Antibody substitutions against a NUDIX hydrolase

The binder, an antibody Fv, covers a patch of helices, loops and a little strand on a NUDIX family hydrolase from Cyclobacteriaceae, where acidic and hydrophobic side chains mingle. All structures and binding changes here are computed, and none has been checked by measurement.

Target: MEFDKLIKILKSGLEHPLPGKDAQLIMSPQPVDPKRFLTRESGSHRQGAVLIMLYPDQGQAFFPLIKRPVYEGAHSGQIALPGGKKEKEDPNLIHTALREASEEVGIVPETVEVLGTLTDLYISASNFLVTPVIGISHIKPDFVPEEKEVDRIIQTTIGQLTDPTFRKRKNLELSKNFSLDTPYFEVEKEMVWGATAMILGEFLQILENGKQI

Starting design: VH: DVQLQESGPSLVKPSQTLSLTCSVTGDSVTRLSWSWIRKFPGNRLEYMGYVNPYLYLLYNPSLKSRISITRDTSKNQYYLDLNSVTTEDTATYYCANTLNGYWGQGTLVTVSA VL: DIVLTQSPATLSVTPGNSVSLSCRASQSFTNYLHWYQQKSHESPRLLIKFLNQLLSGIPSRFSGSGSGTDFTLSINSVETEDFGMYFCQQLSHRQYTFGGGTKLEIK

Co-folded model of the target and the binder:
């Protein structure tokens, strides 16, 4: 998709009410555990932020995803948006998203125009509330992956998310007695699922809303 | 049009704190990133740091232990504090938004006993 | 740290001639380079941002180019108002640094 056209569509879509949880759930693993969404614990959840940062390359729109390094443990090798945990020194979650993106992929926060935030996503397994941040850069970043957190950076297009031949489902065995049936996006033969796919699902719906005049 | 104006002392004694104010007109101090840059005798420029609209701070690592950049939205101003100055901090100090090309006139600060 | 080395330190030119000013980086980057002009008793003036984007109001005789570690500011047909100091600045690799400058003076 042409970058200037995408930006107009995105800004228009963000003038509508956010699509919210319903749009996120389209990309949710199944079965959805209804008790996960009952995490009305006394507001002691952990806070984090991720960044969807759109940028041009030869007039086409991209955004970065990262592949986490492979290691012994959960979430090894997963595909994520740049982002991380809110630190004590962060004055807000937009700052968290920009700081983590700068640390992980080398973006220059001064060059990022923040357009807003998307619907918070609660992750009951880790007690995290994640705020997605949407921003744009009018120039392609000089990406510098942080070796401990990033195996590689994937320069992703909107078409890679919208093409039905790359929207798939898979049964994931997460432990000996626990598996999920999950939708995912296939991007450069990588599986984008879980929280990242749910966030991108809302993002795609915002773009659809922005195409309406 | 956006205009920037530095103000503060022209003479500071060694070991004291150098404090400068930048007054911004024509735009809100909360909308753009705002920098401090200094020019030493001999025409060497040094980027000192900036604050962005979301309070992200970047400081030159060589100054990180001594520098503070803050802003006041009610006065539409931002500030530089540089602690424990020496004669090597003698320079012309500029406030700026470099990406849009907005610069103050600069203020010469001499550090001398 | 990224070090920017500008050469020559001084460049003497007759008005009407064309010149090129060099900025060489200790590490490679692509787009995050700015060029400034500073005349005596004036503030720095941004000429070019992000390698080759000319700011509004800057004459088209100025242009920027380069890649990797080698970057150039070109001035076609130098005019008398062009004399002064020229600085490159980079803002890549989580750092902001300036070059040492080139003085452009009348021959």

Numbering is sequential along each chain. Binder residues are marked heavy-chain or light-chain; all others belong to the target.

Light-chain Y32, in CDR-L1, rests against V108 and I139. Does the Y32L variant lose predicted affinity? Yes, it does. The complex can no longer be modelled with confidence, perhaps because leucine cannot cover this hydrophobic surface as a ring does.

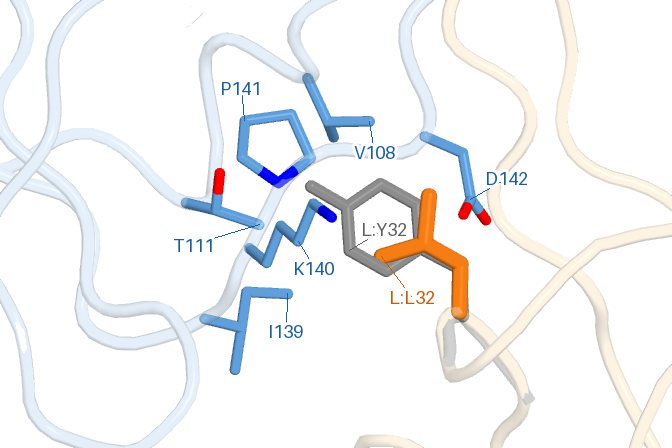
Light-chain Y32L near V108 and I139, with the old side chain gray, the new one orange and target residues blue. Throughout, dashed lines are the polar contacts of just the one model drawn; the text goes by what most predictions agree on, which may be fewer bonds.

Heavy-chain S33 touches E110, and light-chain T30 hydrogen-bonds to D142. Does heavy-chain S33N + light-chain T30V help or harm predicted binding? It harms it greatly, leaving no reliable pose. Asparagine adds bulk and valine removes a hydroxyl, but their effects cannot be separated.

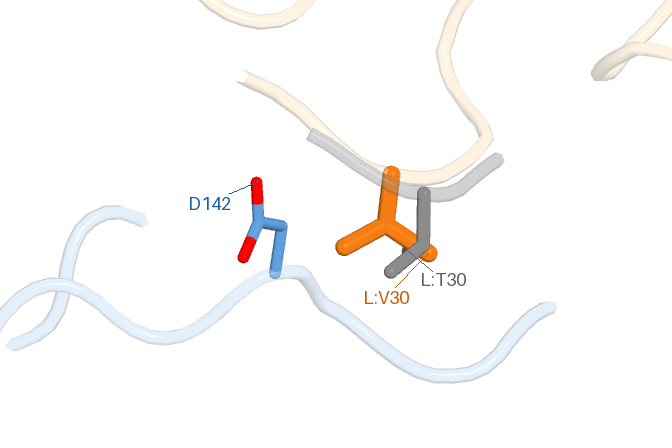
Light-chain T30V beside D142.

Heavy-chain Y54, in CDR-H2, lies against I94 and V114, and its backbone hydrogen-bonds to N92. How does Y54M alter the modelled interaction? It is sharply diminished, and the binder's placement becomes uncertain. Flexible methionine probably replaces a rigid aromatic face poorly.

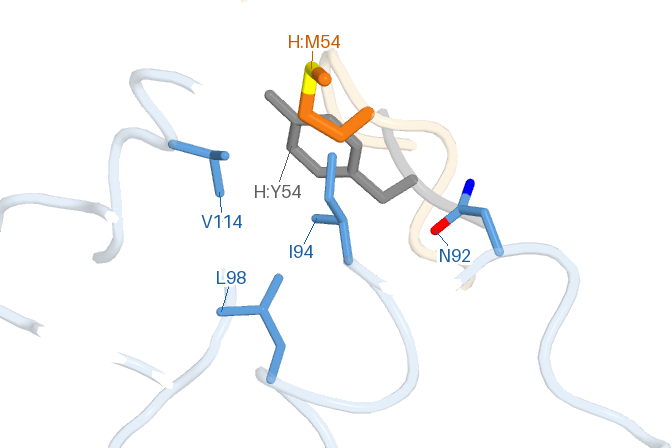
Heavy-chain Y54M near N92, I94 and V114.

Heavy-chain L58, also in CDR-H2, makes no lasting contact with the target. Does predicted binding get worse or better with L58Y? Much better, and this variant becomes the best design so far. The tyrosine makes no lasting contact either, but light-chain F29 now touches D142, light-chain N31 hydrogen-bonds to the K140 backbone, and the backbone of light-chain Y32 bonds to D142. The effect seems indirect, perhaps a shift in how the Fv sits.

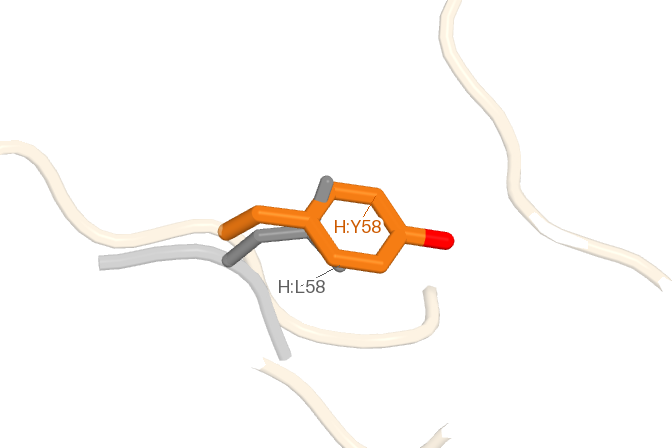
Heavy-chain L58Y, with no target residue close enough to draw.

Light-chain Y32 now lies against V108, P141 and D142, with that backbone bond to D142. Is Y32V expected to lose affinity? Yes, a great deal, and no dependable pose emerges. Valine is shorter still than leucine and probably leaves the surface uncovered.

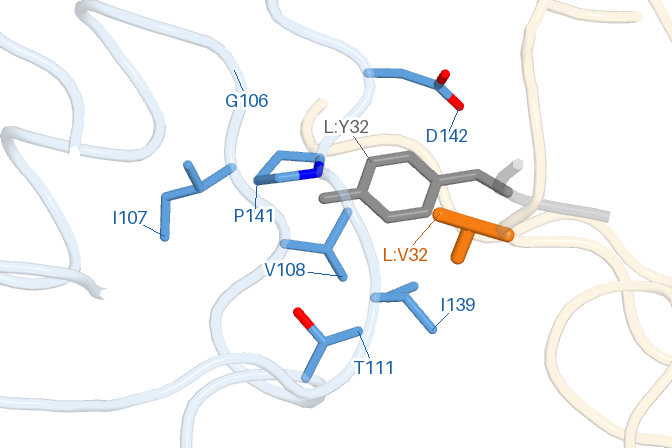
Light-chain Y32V near V108, P141 and D142.

Heavy-chain Y50, in CDR-H2, presses on E110 and hydrogen-bonds to its backbone. Does Y50F help or harm computed binding? It harms it. The ring still meets E110, but the bond disappears with the hydroxyl, the likely cause. Elsewhere, light-chain T30 gains a hydrogen bond to D142 while light-chain F29 loses touch with it.

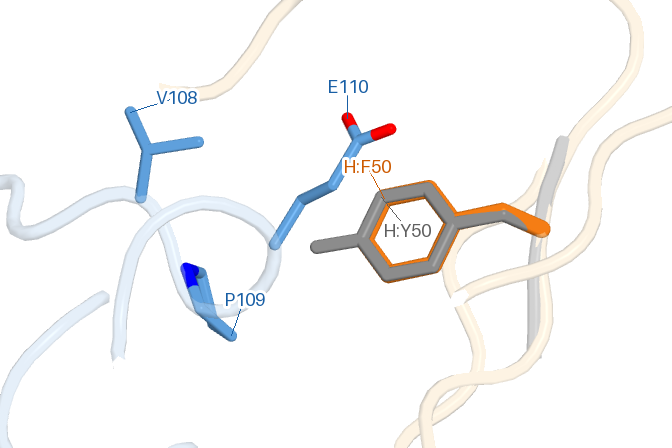
Heavy-chain Y50F near P109 and E110.

Heavy-chain Y56 covers H95, R99 and P109, while heavy-chain Y50 holds E110. How does Y50H + Y56Q alter the predicted interaction? It is greatly diminished, with no trustworthy pose. Two broad rings give way to smaller polar groups, probably sacrificing packing, though neither substitution can be singled out.

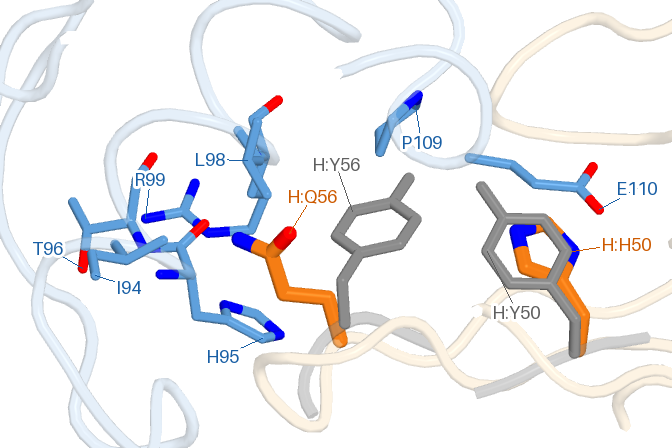
Heavy-chain Y50H + Y56Q, laid onto the earlier design's pose, near H95, R99, P109 and E110.

Heavy-chain L55, in CDR-H2, touches P91. Does binding get worse or better with L55I? Worse, the prediction says. Isoleucine still meets P91, and contacts appear elsewhere, including a hydrogen bond from heavy-chain Y54 to the V114 backbone. These do not explain the decline; branching nearer the backbone may suit the loop less well.

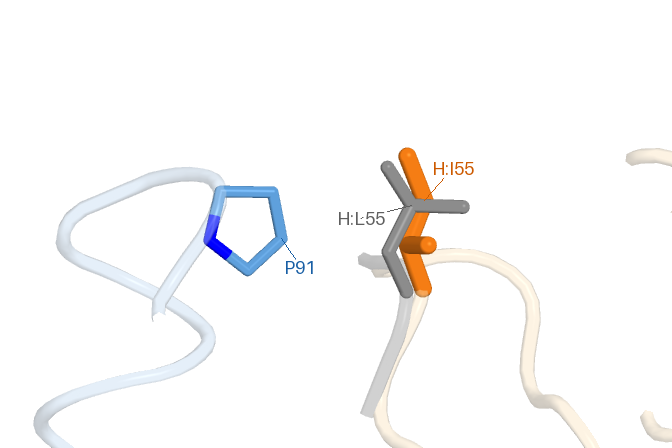
Heavy-chain L55I beside P91.

Light-chain L33, in CDR-L1, has no stable contact with the target. Does L33F lose predicted affinity? No, it gains affinity and is carried forward alongside heavy-chain L58Y. Phenylalanine also stays off the target, but neighbouring light-chain Y32 gains a hydrogen bond to the V108 backbone, while light-chain R94 leaves G106. The larger side chain may position the loop from behind.

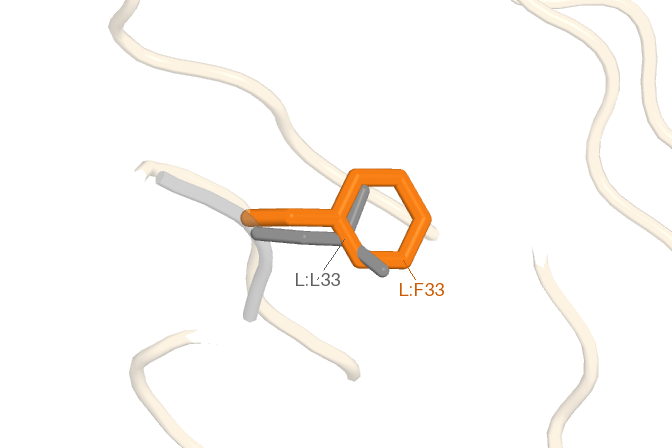
Light-chain L33F, with no target residue close enough to draw.

Light-chain R94, in CDR-L3, hydrogen-bonds to the backbones of S102, E103 and V144 and leans on V144. Does R94Y help or harm modelled binding? Neither, really, so arginine stays. Tyrosine makes no lasting contact, light-chain H93 picks up G106, and heavy-chain S33 leaves E110. The arginine's bonds may be worth less than they look, since they compete with water.

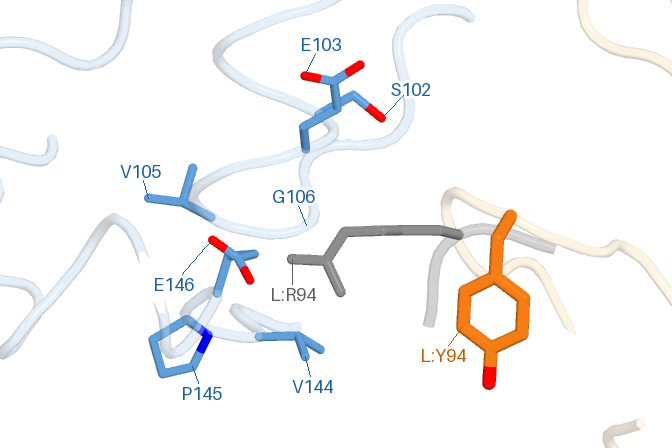
Light-chain R94Y near S102, E103 and V144.

Heavy-chain S33, in CDR-H1, sits against E110. How does S33G alter the predicted interaction? It leaves it essentially unaltered, and serine is kept. Glycine gives up the contact, which apparently contributes little.

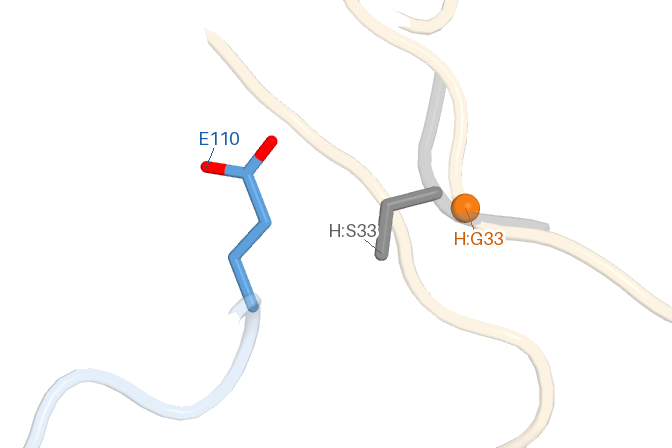
Heavy-chain S33G beside E110.

Heavy-chain Y56 covers H95, R99 and P109, and light-chain S92 grazes D142 and V144. Does predicted binding get worse or better with heavy-chain Y56F + light-chain S92M? Much worse. Phenylalanine keeps the same partners and methionine meets D142, while light-chain R94 loses its bonds to S102 and E103. Those bonds seemed dispensable earlier, so the missing hydroxyls or methionine's bulk may matter more; the pair leaves this unresolved.

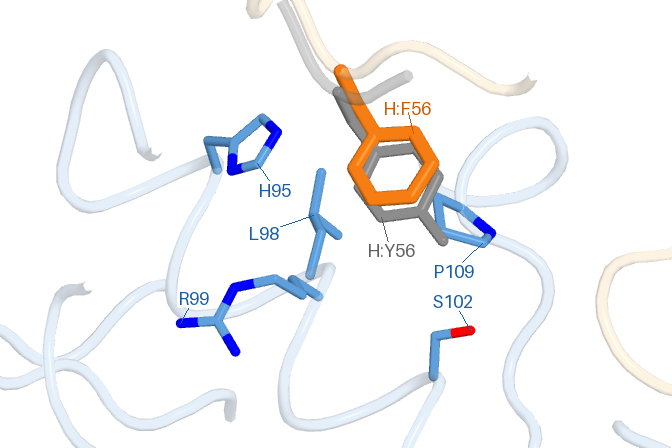
Heavy-chain Y56F near H95, R99 and P109.

Light-chain Y32 lies against V108, P141 and D142, hydrogen-bonding to V108 and D142. Does Y32D lose computed affinity? Yes, a large amount. Aspartate keeps the backbone bond to D142 but abandons V108 and P141 and puts negative charge beside D142. Repulsion may add to the loss of the ring, which all three replacements here share.

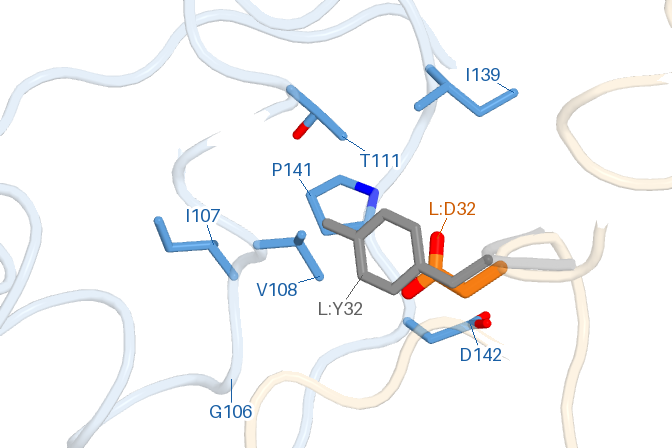
Light-chain Y32D near V108, P141 and D142.

Heavy-chain L57 has no regular target contact, and light-chain T30 hydrogen-bonds to D142 through its backbone. Does heavy-chain L57T + light-chain T30E help or harm predicted binding? It helps, and both are kept. The new threonine stays off the target, glutamate preserves the backbone bond, and light-chain R94 regains G106. Glutamate also brings like charge near D142, so the contacts do not readily explain the gain, and neither substitution can take sole credit.

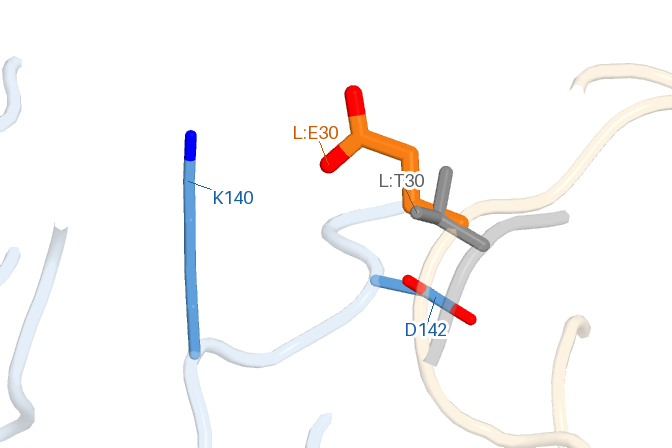
Light-chain T30E near K140 and D142.

Light-chain L91, in CDR-L3, nestles against V108. How does L91Y alter the modelled interaction? It is diminished. Tyrosine reaches T111 as well as V108, but light-chain Y96 loses V108 and light-chain R94 loses G106. Despite gains by the heavy chain at T111 and V114, the ring probably crowds its neighbours.

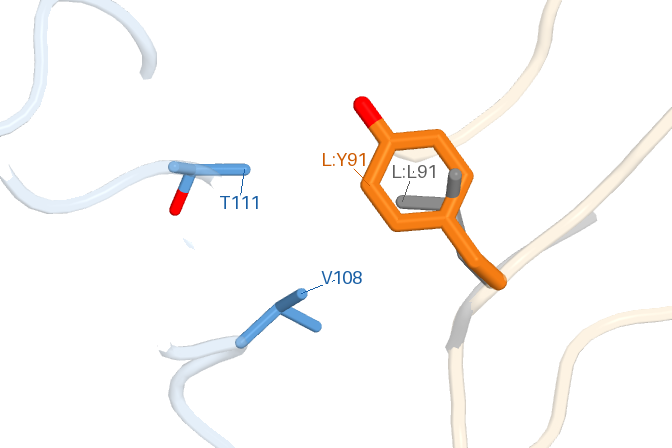
Light-chain L91Y near V108 and T111.

The best design overall carries heavy-chain L57T + L58Y and light-chain T30E + L33F. It is predicted to bind far better than the start, with a confidently modelled interface.

Final design: VH: DVQLQESGPSLVKPSQTLSLTCSVTGDSVTRLSWSWIRKFPGNRLEYMGYVNPYLYTYYNPSLKSRISITRDTSKNQYYLDLNSVTTEDTATYYCANTLNGYWGQGTLVTVSA VL: DIVLTQSPATLSVTPGNSVSLSCRASQSFENYFHWYQQKSHESPRLLIKFLNQLLSGIPSRFSGSGSGTDFTLSINSVETEDFGMYFCQQLSHRQYTFGGGTKLEIK

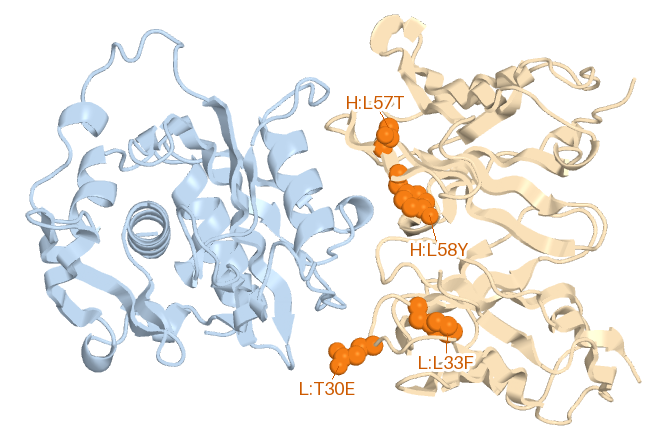
The final complex, with the target pale blue, the binder pale orange and side chains that differ from the start as orange spheres.

What does this target want from a binder? The predictions favor tyrosines on its hydrophobic patches: light-chain Y32 over V108 and P141, and heavy-chain Y54 over I94 and V114. Heavy-chain Y50 appears to need its hydroxyl for the E110 backbone. Heavy-chain Y56 is prudent to keep against H95, R99 and P109, although it is only changed in pairs. Leucine is preferred at heavy-chain 55 beside P91 and light-chain 91 beside V108, while heavy-chain S33 and light-chain R94 each tolerate a replacement.

The predictions also favor aromatic residues just outside the interface, at heavy-chain 58 and light-chain 33, along with CDR-L1 backbone bonds to D142. They argue against trading the contacting tyrosines for smaller or more flexible side chains, adding bulk at light-chain 91, and placing an acid at light-chain 32, though one is accommodated at light-chain 30.